# Side-chain chemistry of a minibinder for a DUF4145 protein

A surface that mixes hydrophobic and charged groups poses a chemical problem: a binder must shield the former from water without stranding the latter. The site on the DUF4145 domain-containing protein from Nostocales is such a surface, largely helical, with aliphatic and aromatic side chains alongside arginine and lysine.

Target sequence: MPKFWLYVYNNTLITNKCILPEASMPESLNFSFLAVHDTQLVRLGILAERYFVDDPNTCLIKLRQFGELLAQLAAANIGLYEVENEKQIDLLNRLRDRGLIKGEVDRLFHELRKIGNAATHELSGNHRTALSGLKYARVLGIWFHQVFTENPNFAPDPRRTFRLLLYFLSLIYLH

Starting sequence of the 69-residue minibinder: FLPKMKTQKQKLKAVKLLQESADIFQDAIAKGISPKEKAKLANEIKKRLIKEIGFTKDQADFYIMLIDP

Computed backbone of the complex, before any changes:
Amino acid sequence: MPKFWLYVYNNTLITNKCILPEASMPESLNFSFLAVHDTQLVRLGILAERYFVDDPNTCLIKLRQFGELLAQLAAANIGLYEVENEKQIDLLNRLRDRGLIKGEVDRLFHELRKIGNAATHELSGNHRTALSGLKYARVLGIWFHQVFTENPNFAPDPRRTFRLLLYFLSLIYLH
Amino acid sequence: FLPKMKTQKQKLKAVKLLQESADIFQDAIAKGISPKEKAKLANEIKKRLIKEIGFTKDQADFYIMLIDP
Repeated sequence: MPKFWLYVYNNTLITNKCILPEASMPESLNFSFLAVHDTQLVRLGILAERYFVDDPNTCLIKLRQFGELLAQLAAANIGLYEVENEKQIDLLNRLRDRGLIKGEVDRLFHELRKIGNAATHELSGNHRTALSGLKYARVLGIWFHQVFTENPNFAPDPRRTFRLLLYFLSLIYLH
Repeated sequence: FLPKMKTQKQKLKAVKLLQESADIFQDAIAKGISPKEKAKLANEIKKRLIKEIGFTKDQADFYIMLIDP
């Protein structure tokens, strides 16, 4: 078994992980860089990853919540006034009208908004939708970090989606 | 979601091929593979997954989506 797979295997099985401190968040290669902005954003990303294999519908719910929080944080960072009980579509339109989100970023925010509406179907269909949502959330997280730390060159290793592969392969090994 | 595998030997073979495929695919993408070359490489990987470890076409397609950054 490769060392990389053994690392994930040991991290999930060998240590008595049934009881983790609630204040202790596991590292997420896809989302942990967002901790400098908001810890709940990181928590939502980690929960989405955690639910992906066994509960893709909950994964989708966390990703929708992630997109909502990210848009709210973006609005706050550019000083947009708060609108009580504002629907996500209206917030995204305001962010677009102010020029903050456009092109692919605007599209991906709307894809996350819609993603929680998918009906439950075949397991591969639900996982396919959840995987798309994880990728969209990662792209938006990178964009947010680039913009609000003024670091347009921020680029995580493209092999970071490989962490989801490890959870996937661990399921094969344990089943 | 994934093929059921009953023996440790089958599981180890599957893990090895999946790891090698991900390394090959992601390394090629990092080096700037063209969209046409990327599609060809993905098809080659999917054929191996189907033939050697019993993936369905849908499972192979999902795996390519999984390892595509």

Each step applied one or more swaps to the baseline, the best design up to that point. All structures and effects came from computation, and none was measured experimentally. Swapped residues belong to the binder, and the partners they touch belong to the target.

## The terminal loops and neighboring helices

The first step was Phe1Tyr + Asp23Glu + Asp68Glu. Phe1 lay against target His127 and Leu171, Asp23 had no stable partner, and the Asp68 backbone hydrogen-bonded to Lys135. The predicted effect was neutral, so the baseline stood. In a shifted pose, Tyr1 lacked lasting contacts while binder Lys6 reached Tyr173. Glu68 kept the hydrogen bond, as a backbone interaction would allow.

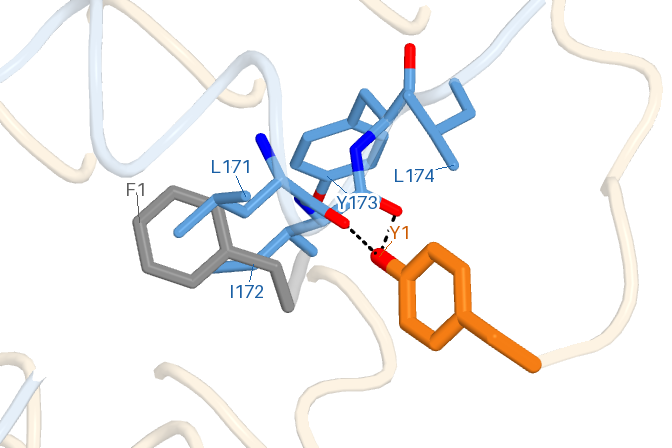
Phe1Tyr near target Leu171, Ile172 and Tyr173, with the old binder overlaid on the new pose (old side chain gray, new orange, target residues blue). In every panel, a dashed line is a polar contact in that particular model; the description keeps to bonds found in a majority of the models.

Gln19Lys changed a first-helix residue with no persistent contact. The variant was predicted to bind better and became the baseline. Lys19 had no steady partner in this model either, leaving the gain unexplained.

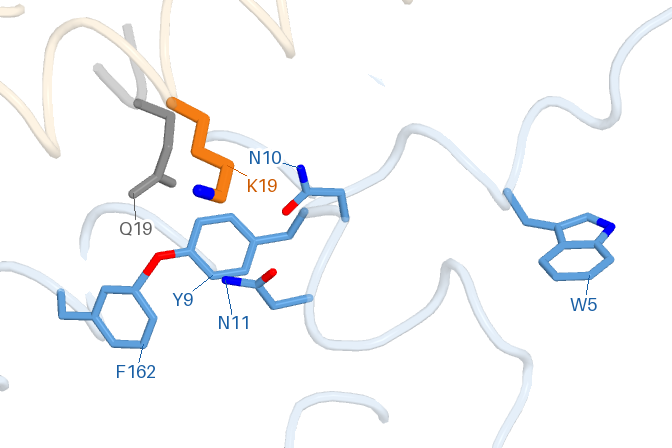
Gln19Lys with target Trp5, Tyr9 and Phe162.

In Gln8Leu + Leu18Lys + Tyr63His, Gln8 had been free of the target, whereas Leu18 touched Leu169 and Tyr63 touched Leu165. The combination was computed to be unfavorable and was dropped. No reliable pose emerged, perhaps because charged or more polar groups suited those target leucines poorly.

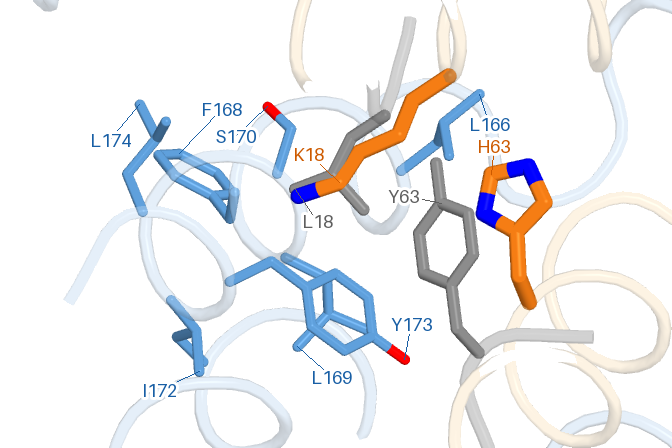
Leu18Lys + Tyr63His near target Phe168, Leu169 and Ile172.

Leu2Met + Met5Val + Asp68Trp replaced a leucine resting on Phe168, a methionine grazing Ile172 and the aspartate whose backbone bonded to Lys135. It was predicted to be harmful. The binder could not be placed with confidence, and no single swap could be blamed.

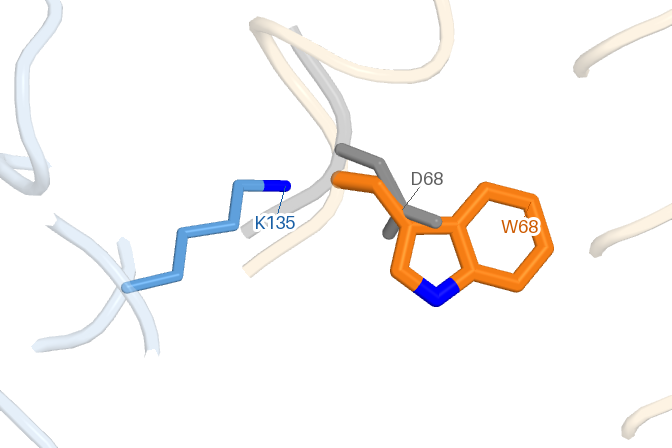
Asp68Trp beside target Lys135.

## The third helix and its surroundings

Met65Trp altered a residue that touched Arg128, Leu131 and Ser132 and bonded to Lys135 through its backbone. The predicted effect was positive, and the swap was kept. Trp65 retained the bond and lay against Ser132, Lys135 and Tyr136, where its broad ring probably covered the surface better. The pose shifted, bringing binder Phe1 and Leu2 onto target Leu171.

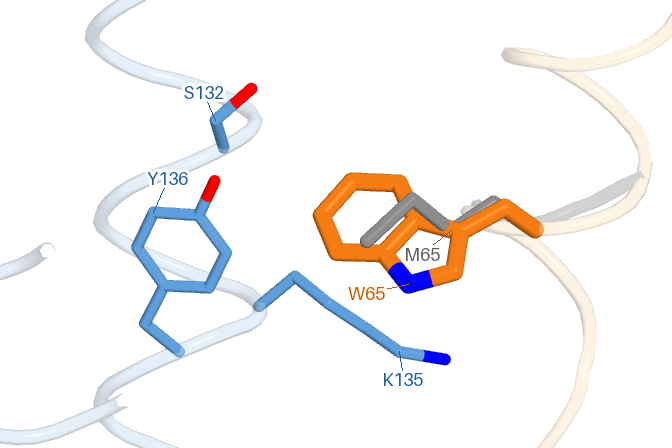
Met65Trp with target Ser132, Lys135 and Tyr136, the old binder overlaid on the new pose.

Next came Phe1Leu + Leu12Asn + Asp27Asn + Leu66Ala. Phe1 contacted Arg128 and Leu171, Leu12 brushed Tyr173, Asp27 formed a salt bridge with Arg159, and Leu66 sat among Leu131, Leu164 and Phe168. This design was predicted to bind far worse. It had no dependable pose. Shortening Leu66 plausibly left a hydrophobic cavity, although that swap was not isolated.

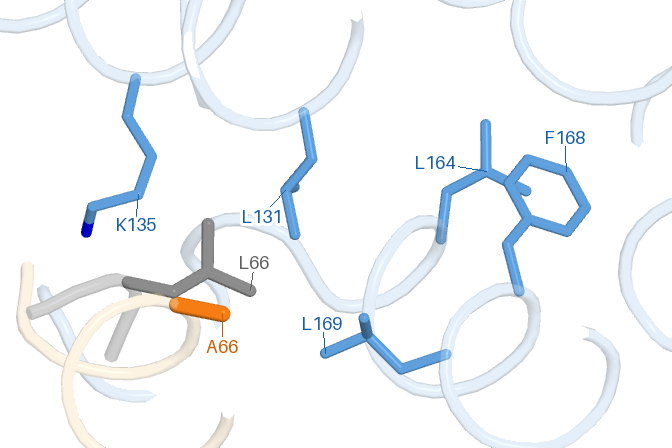
Leu66Ala among target Leu131, Leu164 and Phe168.

Gly54Asn, at a loop position away from the target, was predicted to be harmless but was not adopted. Asn54 likewise found no partner.

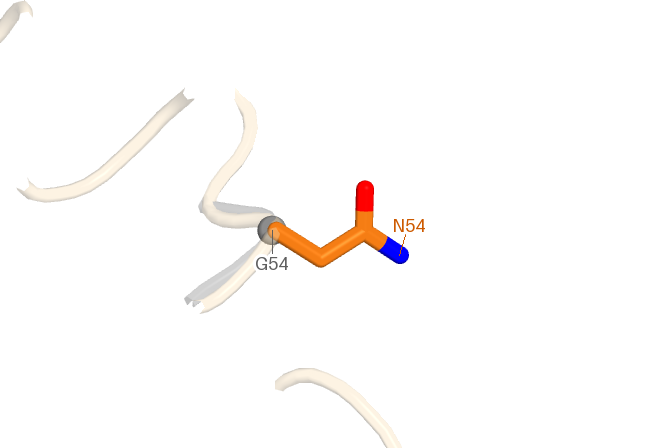
Gly54Asn, with no target residue close enough to draw.

## The N-terminal loop and first helix

Leu2Phe + Lys11Arg + Val15Ala followed. Leu2 touched Phe168 and Leu171, Lys11 and Val15 both touched Ile172 and Tyr173, and Val15 also reached Leu169. The predicted effect was negative. Although Phe2 added His127 and Arg128, Arg11 kept only Tyr173, Ala15 merely grazed Leu169, and binder Asp58 lost its salt bridge to Arg128. Looser packing along the first helix may have outweighed the additions.

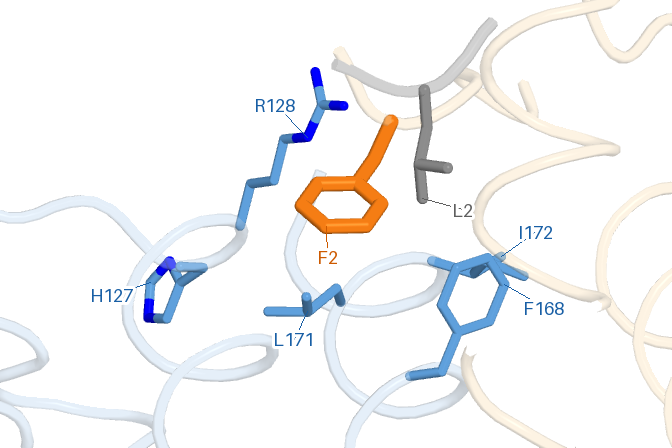
Leu2Phe with target His127, Arg128, Phe168 and Leu171.

Leu2Phe + Gln26Phe + Asp27Ser changed the same leucine, a glutamine lying on Pro158 and the aspartate paired with Arg159. Predicted binding hardly moved, and the baseline remained. Phe2 added His175 and Phe26 added Phe162, while the salt bridge disappeared. Either that bridge mattered little or the new packing offset its loss.

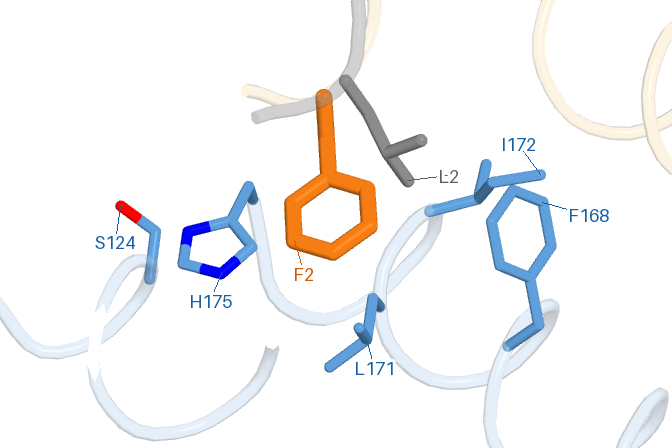
Leu2Phe with target Phe168, Leu171 and His175.

## Positions away from the interface

Ala42Gly, at a second-helix position without a target partner, was computed to be neutral and was set aside. Gly42 was equally remote from the site.

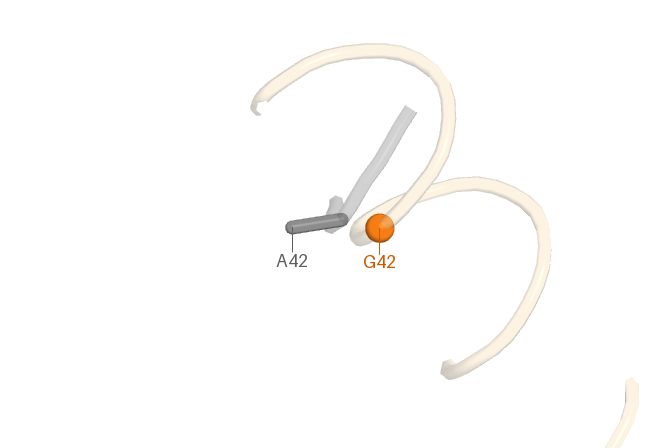
Ala42Gly, with no target residue in range.

Lys57Glu reversed the charge of an unengaged third-helix residue. No real change in binding was predicted, so the baseline held. Glu57 was presumably too distant to pair with the target.

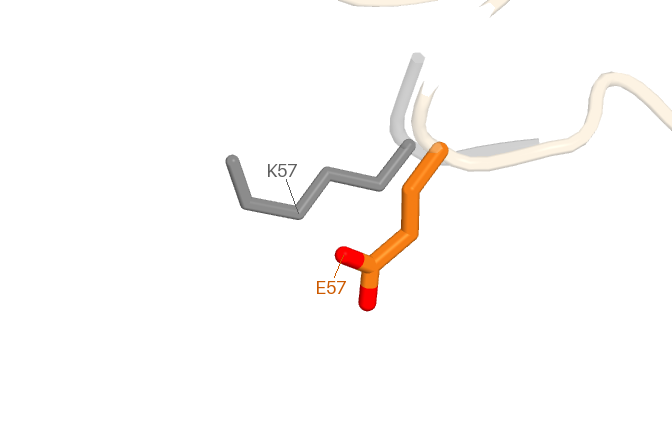
Lys57Glu, with no target residue nearby.

## Around target Phe168, Ile172 and Tyr173

Met5Tyr + Gln59Asp + Tyr63Phe involved a methionine skimming Ile172, a glutamine without steady contact and a tyrosine against Leu165 and Phe168. The set was predicted to be helpful and was carried forward. Tyr5 settled onto Ile172, Asp59 lightly touched Arg128, and Phe63 kept both partners. Binder Lys4 also gained His175, and binder Leu18 gained Ile172. Fuller hydrophobic coverage was a likely reason, but the credit could not be divided.

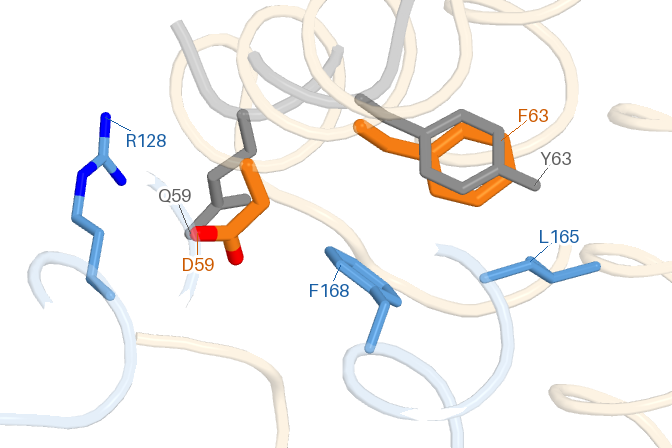
Tyr63Phe + Gln59Asp with target Arg128, Leu165 and Phe168.

Phe1Met removed a ring that lay against Arg128, Leu131 and Leu171. The swap was predicted to be harmless, though it was not retained. Met1 only brushed Arg128, and binder Lys4 left His175, suggesting that these terminal contacts contributed little.

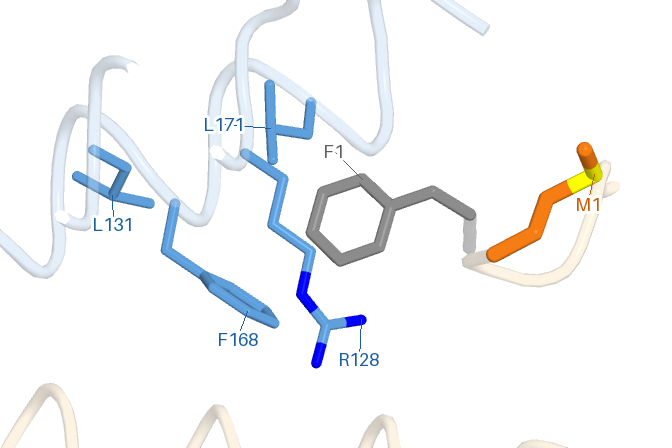
Phe1Met near target Arg128, Leu131 and Leu171.

Of the residues changed in Leu12Ile + Asp23Lys + Ala42Gly + Lys57Glu, only Leu12 reached the target, faintly, at Tyr173. The step was computed to be favorable, and all four swaps entered the baseline. None of the new residues held a stable contact, so the contacts offered no explanation. Ala42Gly and Lys57Glu had each been neutral on an earlier baseline.

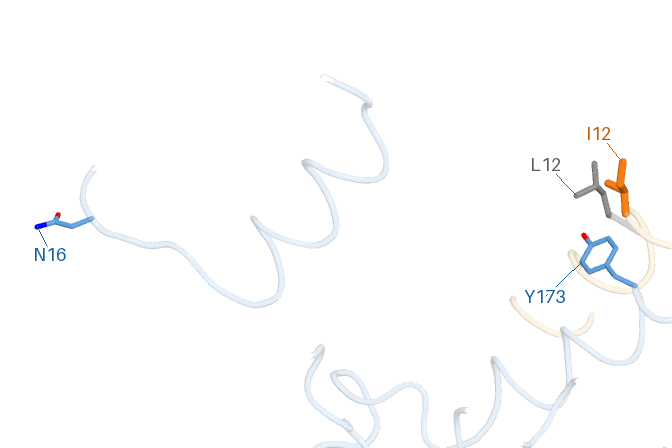
Leu12Ile near target Asn16 and Tyr173.

Before Leu2Met + Lys11Leu + Ala14Gly, Leu2 rested on Phe168 and Leu171, and Ala14 grazed Ile172. Lys11 lay along Ile172 and Tyr173 and hydrogen-bonded to the His175 backbone. The predicted effect was strongly negative. Met2 and Gly14 were disengaged, and Leu11 touched target Phe4 and Tyr173 without the bond, which a leucine side chain cannot donate. Binder Asp59 gained a salt bridge to Arg128, apparently too little to compensate.

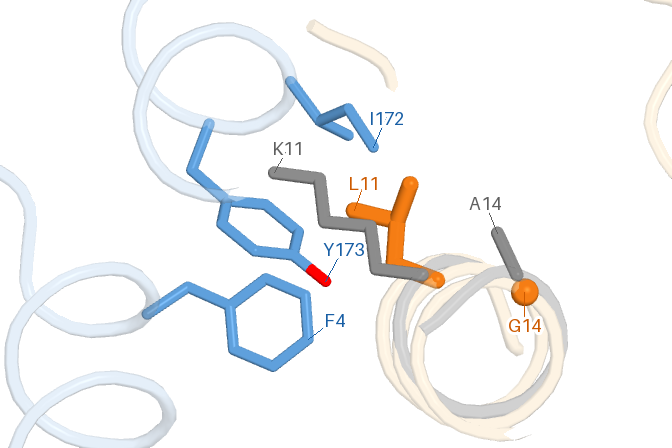
Lys11Leu + Ala14Gly with target Phe4, Ile172 and Tyr173, the old binder overlaid on the new pose.

## Around target Arg128 and Leu131

Phe62Gly deleted a side chain lodged against Arg128, Leu131 and Phe168. This single swap was predicted to be very harmful. Gly62 made no lasting contact and the pose shifted, probably because the ring had anchored the third helix, which glycine may also have loosened.

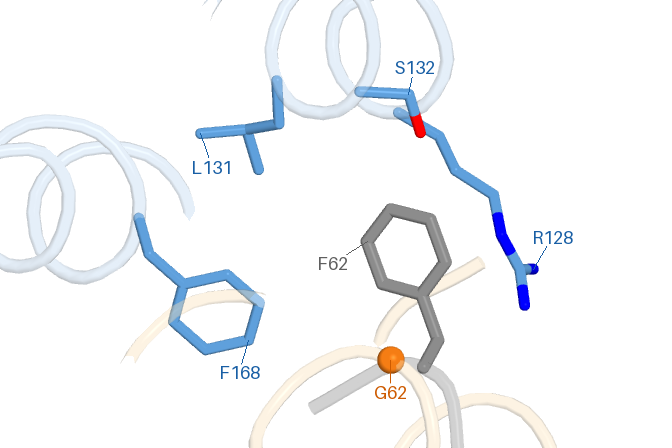
Phe62Gly with target Arg128, Leu131 and Phe168.

Phe1Met + Leu2Phe + Phe55Tyr + Trp65Met changed both N-terminal residues on Leu171, a loop residue on Phe168 and the tryptophan spanning Ser132, Lys135 and Tyr136. Far worse binding was predicted. The binder took a different pose, with Met1 and Phe2 detached, Tyr55 on Leu131 and Met65 on Arg160. Losing the tryptophan probably contributed, given its earlier benefit.

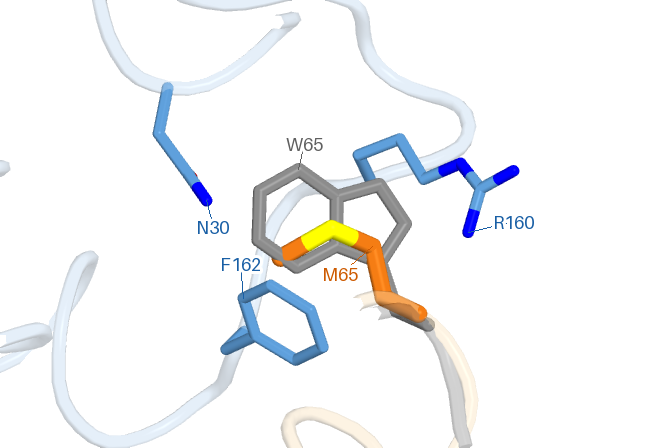
Trp65Met with target Asn30, Arg160 and Phe162, the old binder overlaid on the new pose.

Phe1Trp + Ala30Trp + Phe62Glu replaced an unengaged alanine and two rings that both touched Arg128 and Leu131. It was computed to be highly unfavorable. Trp1 met Arg128, Phe168 and Leu171, Trp30 reached Pro158, and Glu62 formed a salt bridge with Arg128, but binder Lys11, Val15 and Leu18 all lost Ile172. As with glycine, the missing ring at position 62 was a likely cause.

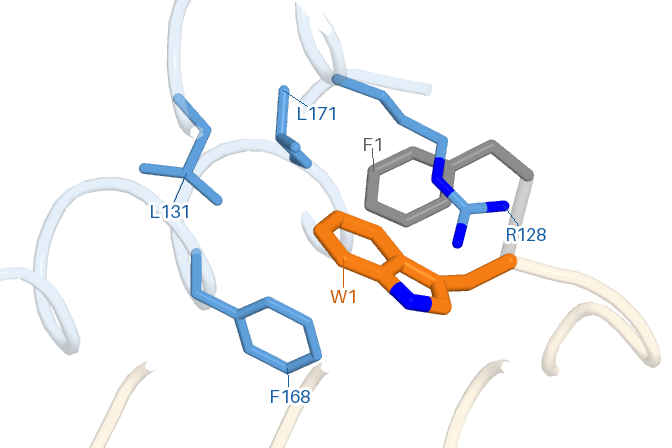
Phe1Trp with target Arg128, Phe168 and Leu171.

## The interface as a whole

The best design carried Met5Tyr + Leu12Ile + Gln19Lys + Asp23Lys + Ala42Gly + Lys57Glu + Gln59Asp + Tyr63Phe + Met65Trp. It had a confidently modelled interface and was predicted to bind far better than the start.

Final sequence: FLPKYKTQKQKIKAVKLLKESAKIFQDAIAKGISPKEKAKLGNEIKKRLIKEIGFTEDDADFFIWLIDP

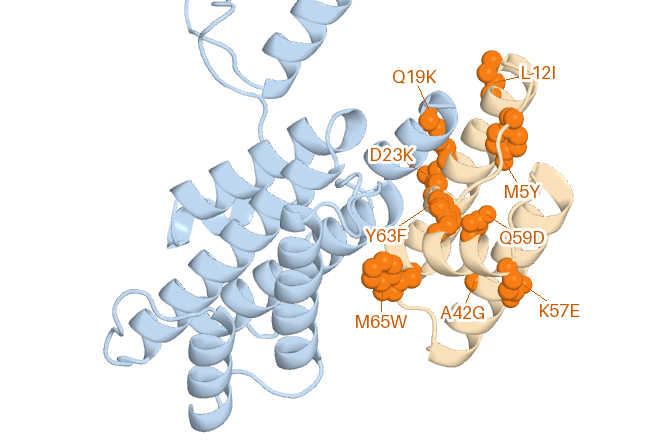
The final complex, with the target pale blue, the binder pale orange and side chains differing from the start as orange spheres.

The predictions favored large hydrophobic side chains on the binder's third helix. Single swaps supported Phe62, against target Leu131 and Phe168, and Trp65, against Ser132, Lys135 and Tyr136. Evidence for the rest came from combined swaps: binder Phe63 and Leu66 around Phe168, Tyr5 on Ile172, aliphatic Val15 and Leu18 over Leu169 and Ile172, and Lys11 providing both packing and a hydrogen bond. Binder Asp58 paired with Arg128 and backbone groups bonded to Lys135, while position 1 tolerated change.

The models argued against removing the ring at binder position 62, even in exchange for a salt bridge. Less directly, they disfavored shrinking positions 15 and 66, charging position 18 and replacing Lys11.